# Mutating a nanobody against a DUF6984 family protein

The target is a DUF6984 family protein from Acaryochloris, possibly one domain of it: MRPPTELELPILEYLFTMAGLKQIPCSLRLKSMNDGEMGSLLFENLDRIDRRLGETVAQCYFEDSDGTLVSATLNLDQHGALFELDMWKADFSKLQRWPLKEEIRTLP

The starting nanobody, numbered sequentially along the chain rather than by an antibody scheme: QVQLVESGGGLVQPRGSLRLSCAASGFTISNKIMSWYRQAPGKEREMVSTINIGLDYTNYSDSVKGRFTISRDNAKNTVYLHMNSLKPEDTAVYYCNAKLGHDYPWGQGTQVTVSS

Modelled complex:
Amino acid sequence: MRPPTELELPILEYLFTMAGLKQIPCSLRLKSMNDGEMGSLLFENLDRIDRRLGETVAQCYFEDSDGTLVSATLNLDQHGALFELDMWKADFSKLQRWPLKEEIRTLP
Amino acid sequence: QVQLVESGGGLVQPRGSLRLSCAASGFTISNKIMSWYRQAPGKEREMVSTINIGLDYTNYSDSVKGRFTISRDNAKNTVYLHMNSLKPEDTAVYYCNAKLGHDYPWGQGTQVTVSS
């Protein structure tokens, strides 16, 4: 578990705002998931170790530097605690570049 | 318990049509990424089609574009693959897959055989 990188912060801040969450706490810890390097992140929760996917609270998308669509989904666990950033690249290849805020889009 | 159950496979004539179903249980498919893969004998499993239900975005391999259509029915918690203009090279076991964060559950597969 580690703090978010500078490159991860723009999309995390975007999604936190969409979900109605406060500023990213400096104590936030996460790790990269084994998803073929598409960029999915698991958020630490020291109070629980038996977590599974629950509700989606925000979603956005952007175009990777190779032109491929990437979706980013902020999910809670079954207890309503912050669980994961789910990154999906449409061809399942690795993420080439984390987006800047101006590159991030939502559906109307 | 998460489970995916494929159905609708069978033997079909060339240029025929089939509809495959993938019934999901243990999670809801809304806002999920669901995919169809296939594996022919002696070949590696390959992606056929993917739907990002949250974005209503679909993607297809080049070999099936224009012939296959992925769709869903959220009320039935089911994803479909509508296969038209079938060819002998479409013969394979077809698998449904879901992306549940870091888990990628698979179904058992359903056999599609297109006569030569």

Every structure and outcome here comes from computation, and no affinity has been measured.

## Tyr57Asn

It would seem from the prediction that Tyr57Asn leaves affinity for the target far lower. In the starting design, Tyr57 of CDR2 lies against the target's Leu69, Trp88 and Ala90, a largely nonpolar patch that suits an aromatic ring. Asparagine is shorter and more polar, so it probably cannot cover that surface. The mutant has no reliable pose to inspect, and the starting sequence remains our working design.

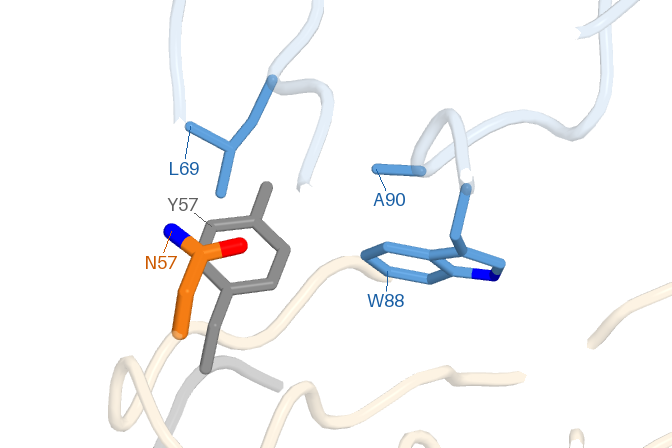
Tyr57Asn beside target Leu69, Trp88 and Ala90, with the old side chain in gray, the new one in orange and target residues in blue. These views use one predicted model apiece and draw its polar contacts as dashes; the text counts only contacts that most of the models share.

## Lys99Asn

Once Lys99Asn is made, the predicted interaction with the target is undermined. Lys99, in CDR3, forms a salt bridge with target Asp86, which a short, neutral amide cannot reproduce. The nanobody settles into a different pose, where Asn99 hydrogen-bonds to target Ser71 and touches target Trp88. These contacts apparently do not make up for the charge pair and the original arrangement, so we keep the lysine.

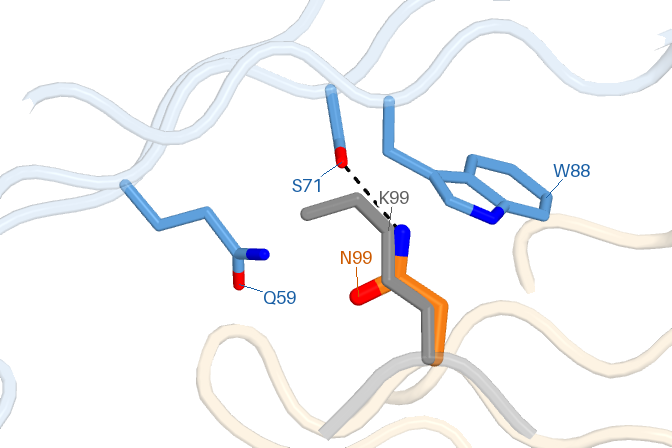
Lys99Asn near target Gln59, Ser71 and Trp88, with the old binder laid onto the new pose.

## Gly101Tyr

With Gly101Tyr, the resulting nanobody is predicted to bind far more loosely than the working design. Gly101 in CDR3 only grazes the target's Met33, Glu84 and Asp86. With tyrosine there, the model cannot place the binder with any certainty. The ring may be too large for the space, or the loop may need glycine's backbone freedom. The mutation is dropped.

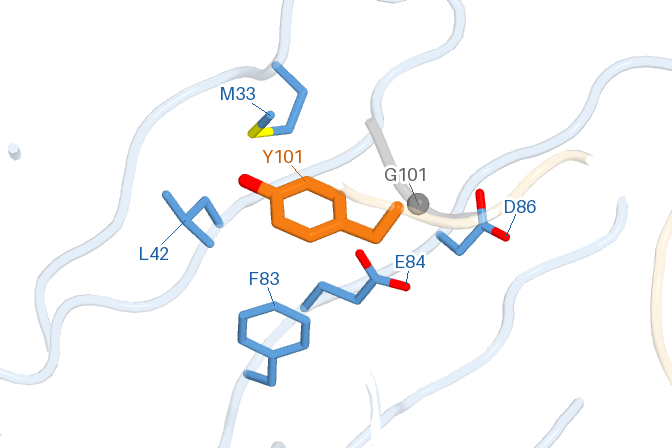
Gly101Tyr with target Met33, Leu42, Phe83, Glu84 and Asp86.

## Tyr57Leu

Tyr57Leu raises a flag for a large predicted loss of affinity. Leucine keeps this CDR2 position hydrophobic, yet no dependable complex emerges. Taken with the asparagine mutant, this suggests that the target's Leu69, Trp88 and Ala90 need more than a greasy neighbor, perhaps the reach and flat face of a ring. Tyr57 stays.

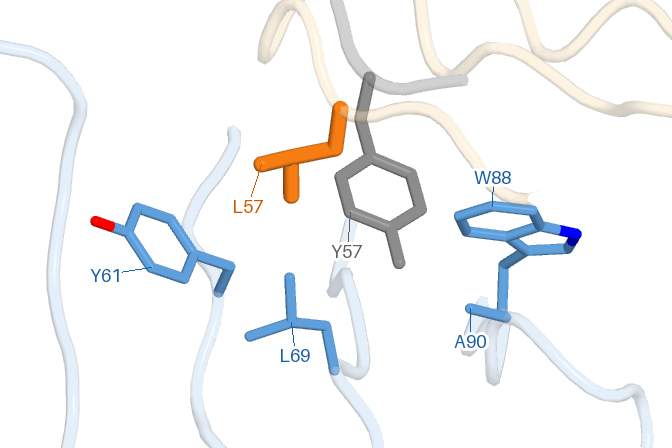
Tyr57Leu with target Tyr61, Leu69, Trp88 and Ala90.

## His102Val

The His102Val mutant is expected to bind on par with the working design. His102 in CDR3 rests against target Met33. Valine keeps that contact and adds target Phe83, both reasonable partners for a nonpolar side chain. Elsewhere, the binder's framework residue Met47 meets target Phe92 and its Asn59 leans on target Ala90, while its Leu55 slips off target Ser71. The gains and the loss seem to cancel, and valine is not carried forward.

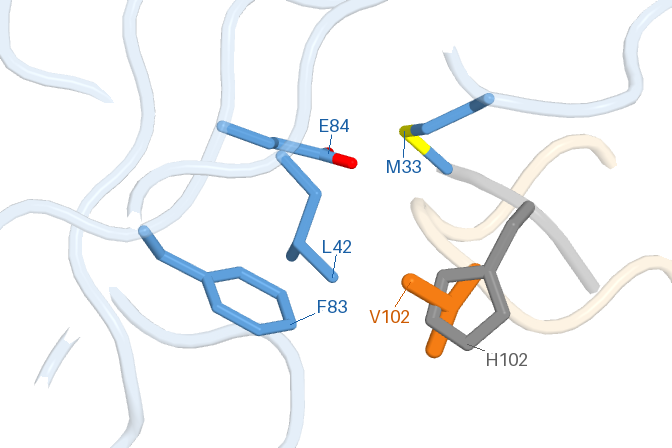
His102Val with target Met33, Leu42, Phe83 and Glu84.

## Gly101Ser

Gly101Ser appears to leave predicted affinity about where it was. Where glycine hardly reached the target, serine sits against its Met33 and Glu84 and hydrogen-bonds to the glutamate. The binder's neighboring His102, however, loses its own contact with target Met33. A small side chain evidently fits, but the new hydrogen bond brings no net benefit, and the working design keeps Gly101.

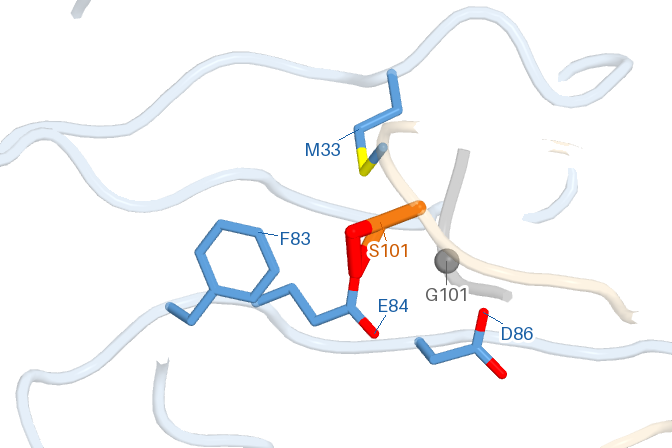
Gly101Ser with target Met33, Phe83, Glu84 and Asp86.

## Gly101His

With Gly101His in place, the modelled interaction is weakened. Locally it looks productive: His101 contacts the target's Leu53, Phe83 and Glu84, and both it and the binder's His102 hydrogen-bond to that glutamate. Framework Tyr37 also reaches target Phe92.

But the pose shifts, and CDR2 pays for it. Asn52 loses its hydrogen bond to target Ser71, Leu55 leaves the same serine, and Tyr57 comes away from target Trp88. I would infer that making room for the ring pulls the binder off contacts that matter more than the new ones. We do not keep it.

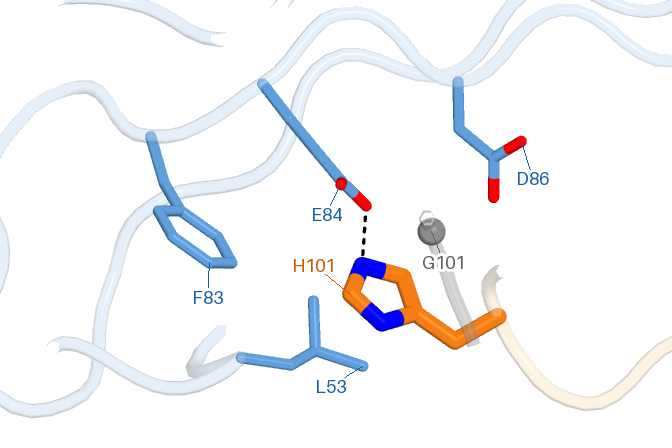
Gly101His with target Leu53, Phe83, Glu84 and Asp86.

## Ile33Arg

Next is Ile33Arg, and the result is a tighter predicted binder than the working design. The binder's Ile33, in CDR1, lies against target Trp88. Arginine preserves that contact and adds a salt bridge to target Asp86. Its chemistry suits a spot where an aromatic ring and an acid sit close together, since the long side chain can lie along the indole while presenting a positive charge.

The binder's Lys99 also gains a salt bridge to target Glu84, and its Met47 and Asn59 pick up target Phe92 and Ala90, respectively. Those last contacts appeared with His102Val too, without a net gain, so the charge pairs are the likelier explanation. This mutant becomes the working design.

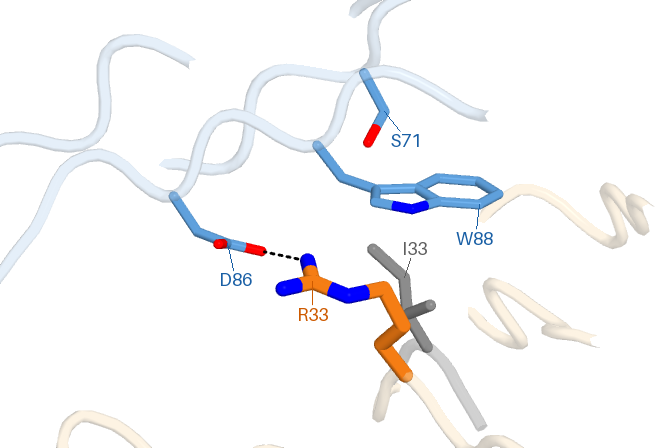
Ile33Arg with target Ser71, Asp86 and Trp88.

## Asn52Phe

The prediction flags Asn52Phe for a steep drop in affinity relative to the Arg33 working design. Asn52 in CDR2 hydrogen-bonds to target Ser71 while sitting against target Trp88. Phenylalanine might look like a good partner for tryptophan, but it cannot make that hydrogen bond and needs considerably more room. Either could explain why no convincing binding mode is found. Asn52 is retained.

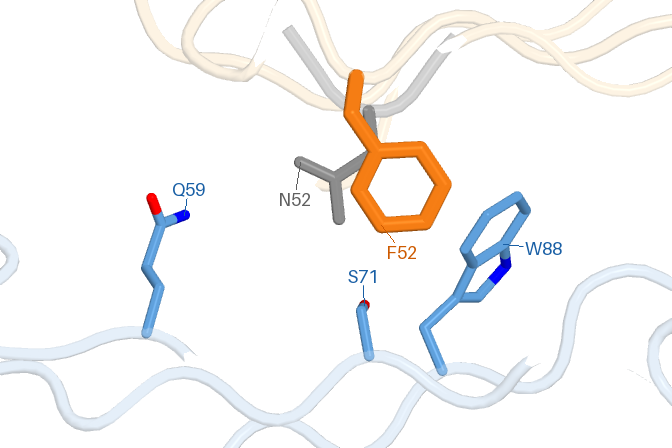
Asn52Phe with target Gln59, Ser71 and Trp88.

## Gly54Ile

The Gly54Ile mutant is predicted to bind much more weakly than the working design. Gly54 in CDR2 just brushes the target's Gln59 and Leu107, and with isoleucine the binder's position becomes uncertain. A bulky, β-branched residue could crowd the target or strain a turn that relies on glycine, though the contacts do not tell us which. The glycine stays.

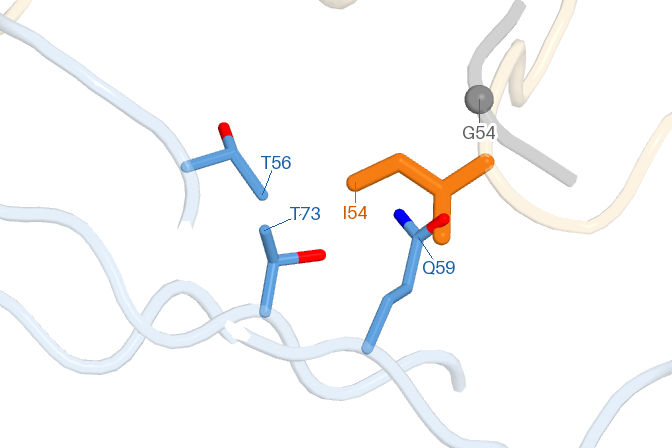
Gly54Ile near target Thr56, Gln59 and Thr73, with the mutant laid onto the earlier design's pose.

## Thr50Ser

Going by the model, Thr50Ser leaves affinity far lower. Thr50 in CDR2 nestles against the target's Trp88 and Phe92. Serine keeps the hydroxyl and lacks only a methyl group, yet the mutant yields no trustworthy pose. The methyl may fill space against the aromatic rings, or threonine's branching may steady the binder's strand. The effect is larger than the contacts alone would suggest, and we keep threonine.

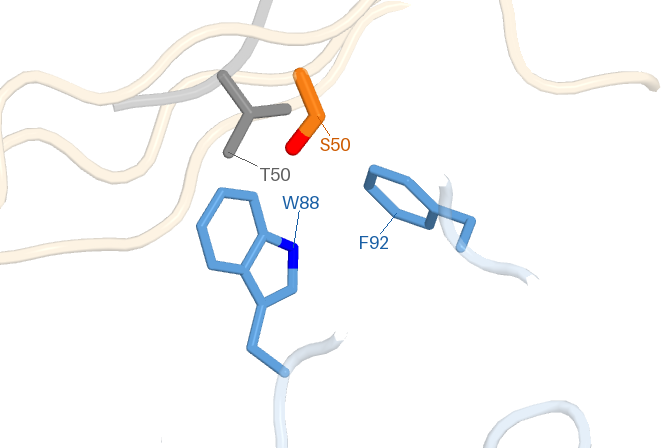
Thr50Ser with target Trp88 and Phe92.

## Gly101His again

Once Gly101His is made alongside Arg33, the computed interaction is severely undermined. In this working design, Gly101 skims the target's Leu53, Phe83 and Glu84. Histidine previously shifted the pose, and this time no well-defined pose is obtained. The background may change the size of the penalty, but the series is consistent with limited room at position 101: serine is tolerated, while histidine and tyrosine are not. Glycine remains.

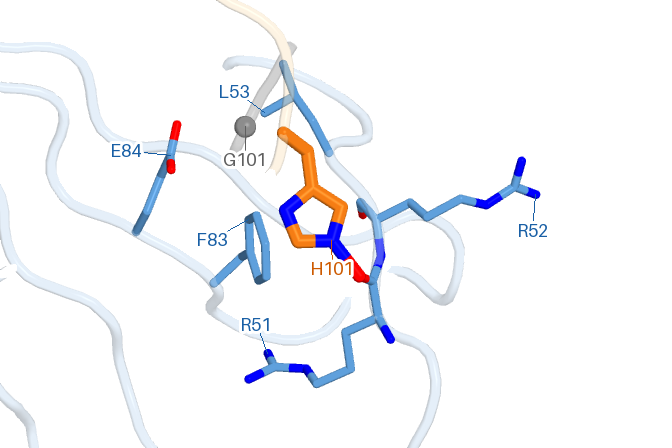
Gly101His with target Arg51, Arg52, Leu53, Phe83 and Glu84.

## His102Leu

His102Leu gives a nanobody that is predicted to hold the target more tightly than the working design. With Arg33 present, the binder's His102 touches the target's Met33, Leu42 and Phe83, whereas leucine contacts only Phe83. The contacts therefore do not explain the gain.

These target residues are all nonpolar, so leucine may fit the phenylalanine better or spare the cost of burying a polar imidazole. Hydrophobicity is probably not the whole story, because valine made no difference, although it is shorter and was tried before Arg33 was introduced. Leu102 joins Arg33 in the working design.

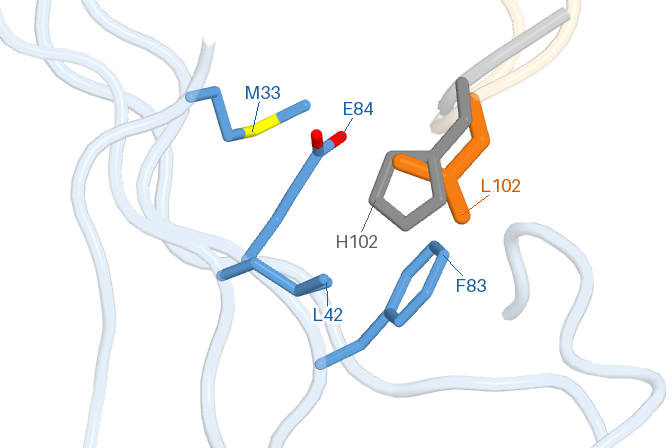
His102Leu with target Met33, Leu42, Phe83 and Glu84.

## Thr50Asp

Thr50Asp is flagged for a major loss of predicted affinity. It puts a carboxylate where threonine meets the target's Trp88 and Phe92, and the complex can no longer be modelled with confidence. Burying a charge against those rings is likely to be costly. Since neutral serine also fares badly, the shared problem may be the loss of threonine's methyl and branched shape. The working design is unchanged.

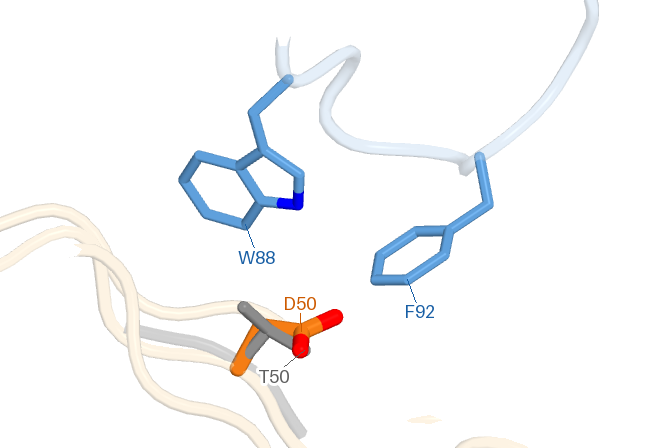
Thr50Asp with target Trp88 and Phe92.

## Tyr57Asp

We expect far weaker binding from the Tyr57Asp mutant than from the working design. Tyr57 here covers the target's Leu69 and Trp88, and a short, charged aspartate is a poor match for either. No credible docked arrangement results. Asparagine, leucine and aspartate differ widely in polarity but all lack the ring, which points to the tyrosine's size and shape as what counts. It is kept.

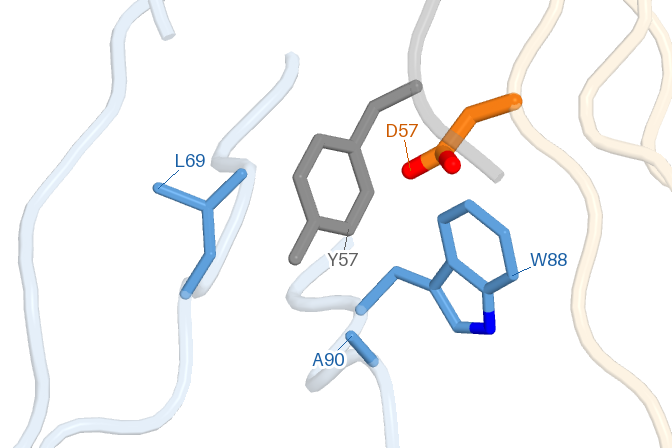
Tyr57Asp with target Leu69, Trp88 and Ala90.

## Asn52Phe again

Asn52Phe, now made on the design carrying Arg33 and Leu102, would seem to leave predicted affinity far lower. The binder's Asn52 still hydrogen-bonds to target Ser71 and touches target Trp88, and its replacement again leaves the pose unresolved. Leu102 does not compensate, which supports the idea that this site needs a compact polar residue. The mutation is discarded.

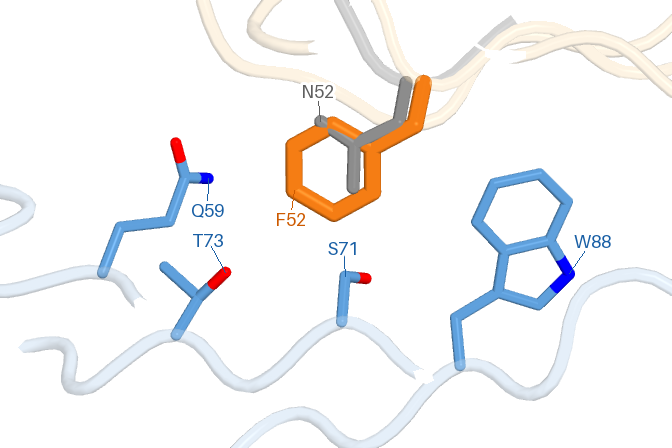
Asn52Phe with target Gln59, Ser71, Thr73 and Trp88.

## The resulting design

The best design of the run is Ile33Arg/His102Leu. It is predicted to bind far better than the starting nanobody, although the modelled interface is only moderately confident.

Its sequence is: QVQLVESGGGLVQPRGSLRLSCAASGFTISNKRMSWYRQAPGKEREMVSTINIGLDYTNYSDSVKGRFTISRDNAKNTVYLHMNSLKPEDTAVYYCNAKLGLDYPWGQGTQVTVSS

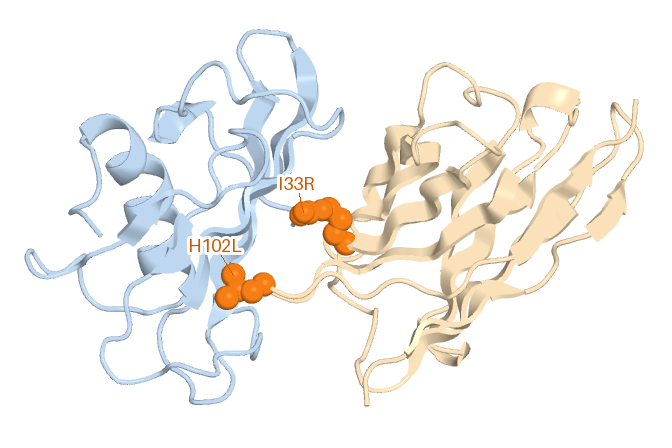
The whole final complex, with the target in pale blue, the binder in pale orange and the side chains that differ from the start as orange spheres.

## What this target wants from a binder

The predictions favor a binder built around target Trp88, a strand residue contacted by the binder's Arg33, Thr50, Asn52, Tyr57 and Asn59. Around it they favor an aromatic ring at binder position 57, also covering target Leu69, threonine at 50, also meeting target Phe92, and a compact hydrogen-bonding residue at 52 for target Ser71.

The target's acidic Glu84 and Asp86 are best met by long, positively charged side chains, here Arg33 and Lys99. For target Phe83, leucine is the preferred partner among those tried at binder position 102.

Other binder residues complete the modelled interface but were never varied. Leu55 lies against the target's Gln59, Tyr61, Ser71 and Leu107, Lys32 and Leu100 against its Leu53, and Met47 against its Phe92. Asn31 hydrogen-bonds to target Thr56, and Asn59 to the backbone of target Ala90.

The predictions argue against bulky replacements for the binder's Asn52, Gly54 and Gly101, against trimming or acidifying Thr50 and Tyr57, and against giving up the charge of Lys99. They favor adding complementary chemistry in CDR1 and CDR3 while leaving the fit of CDR2 undisturbed.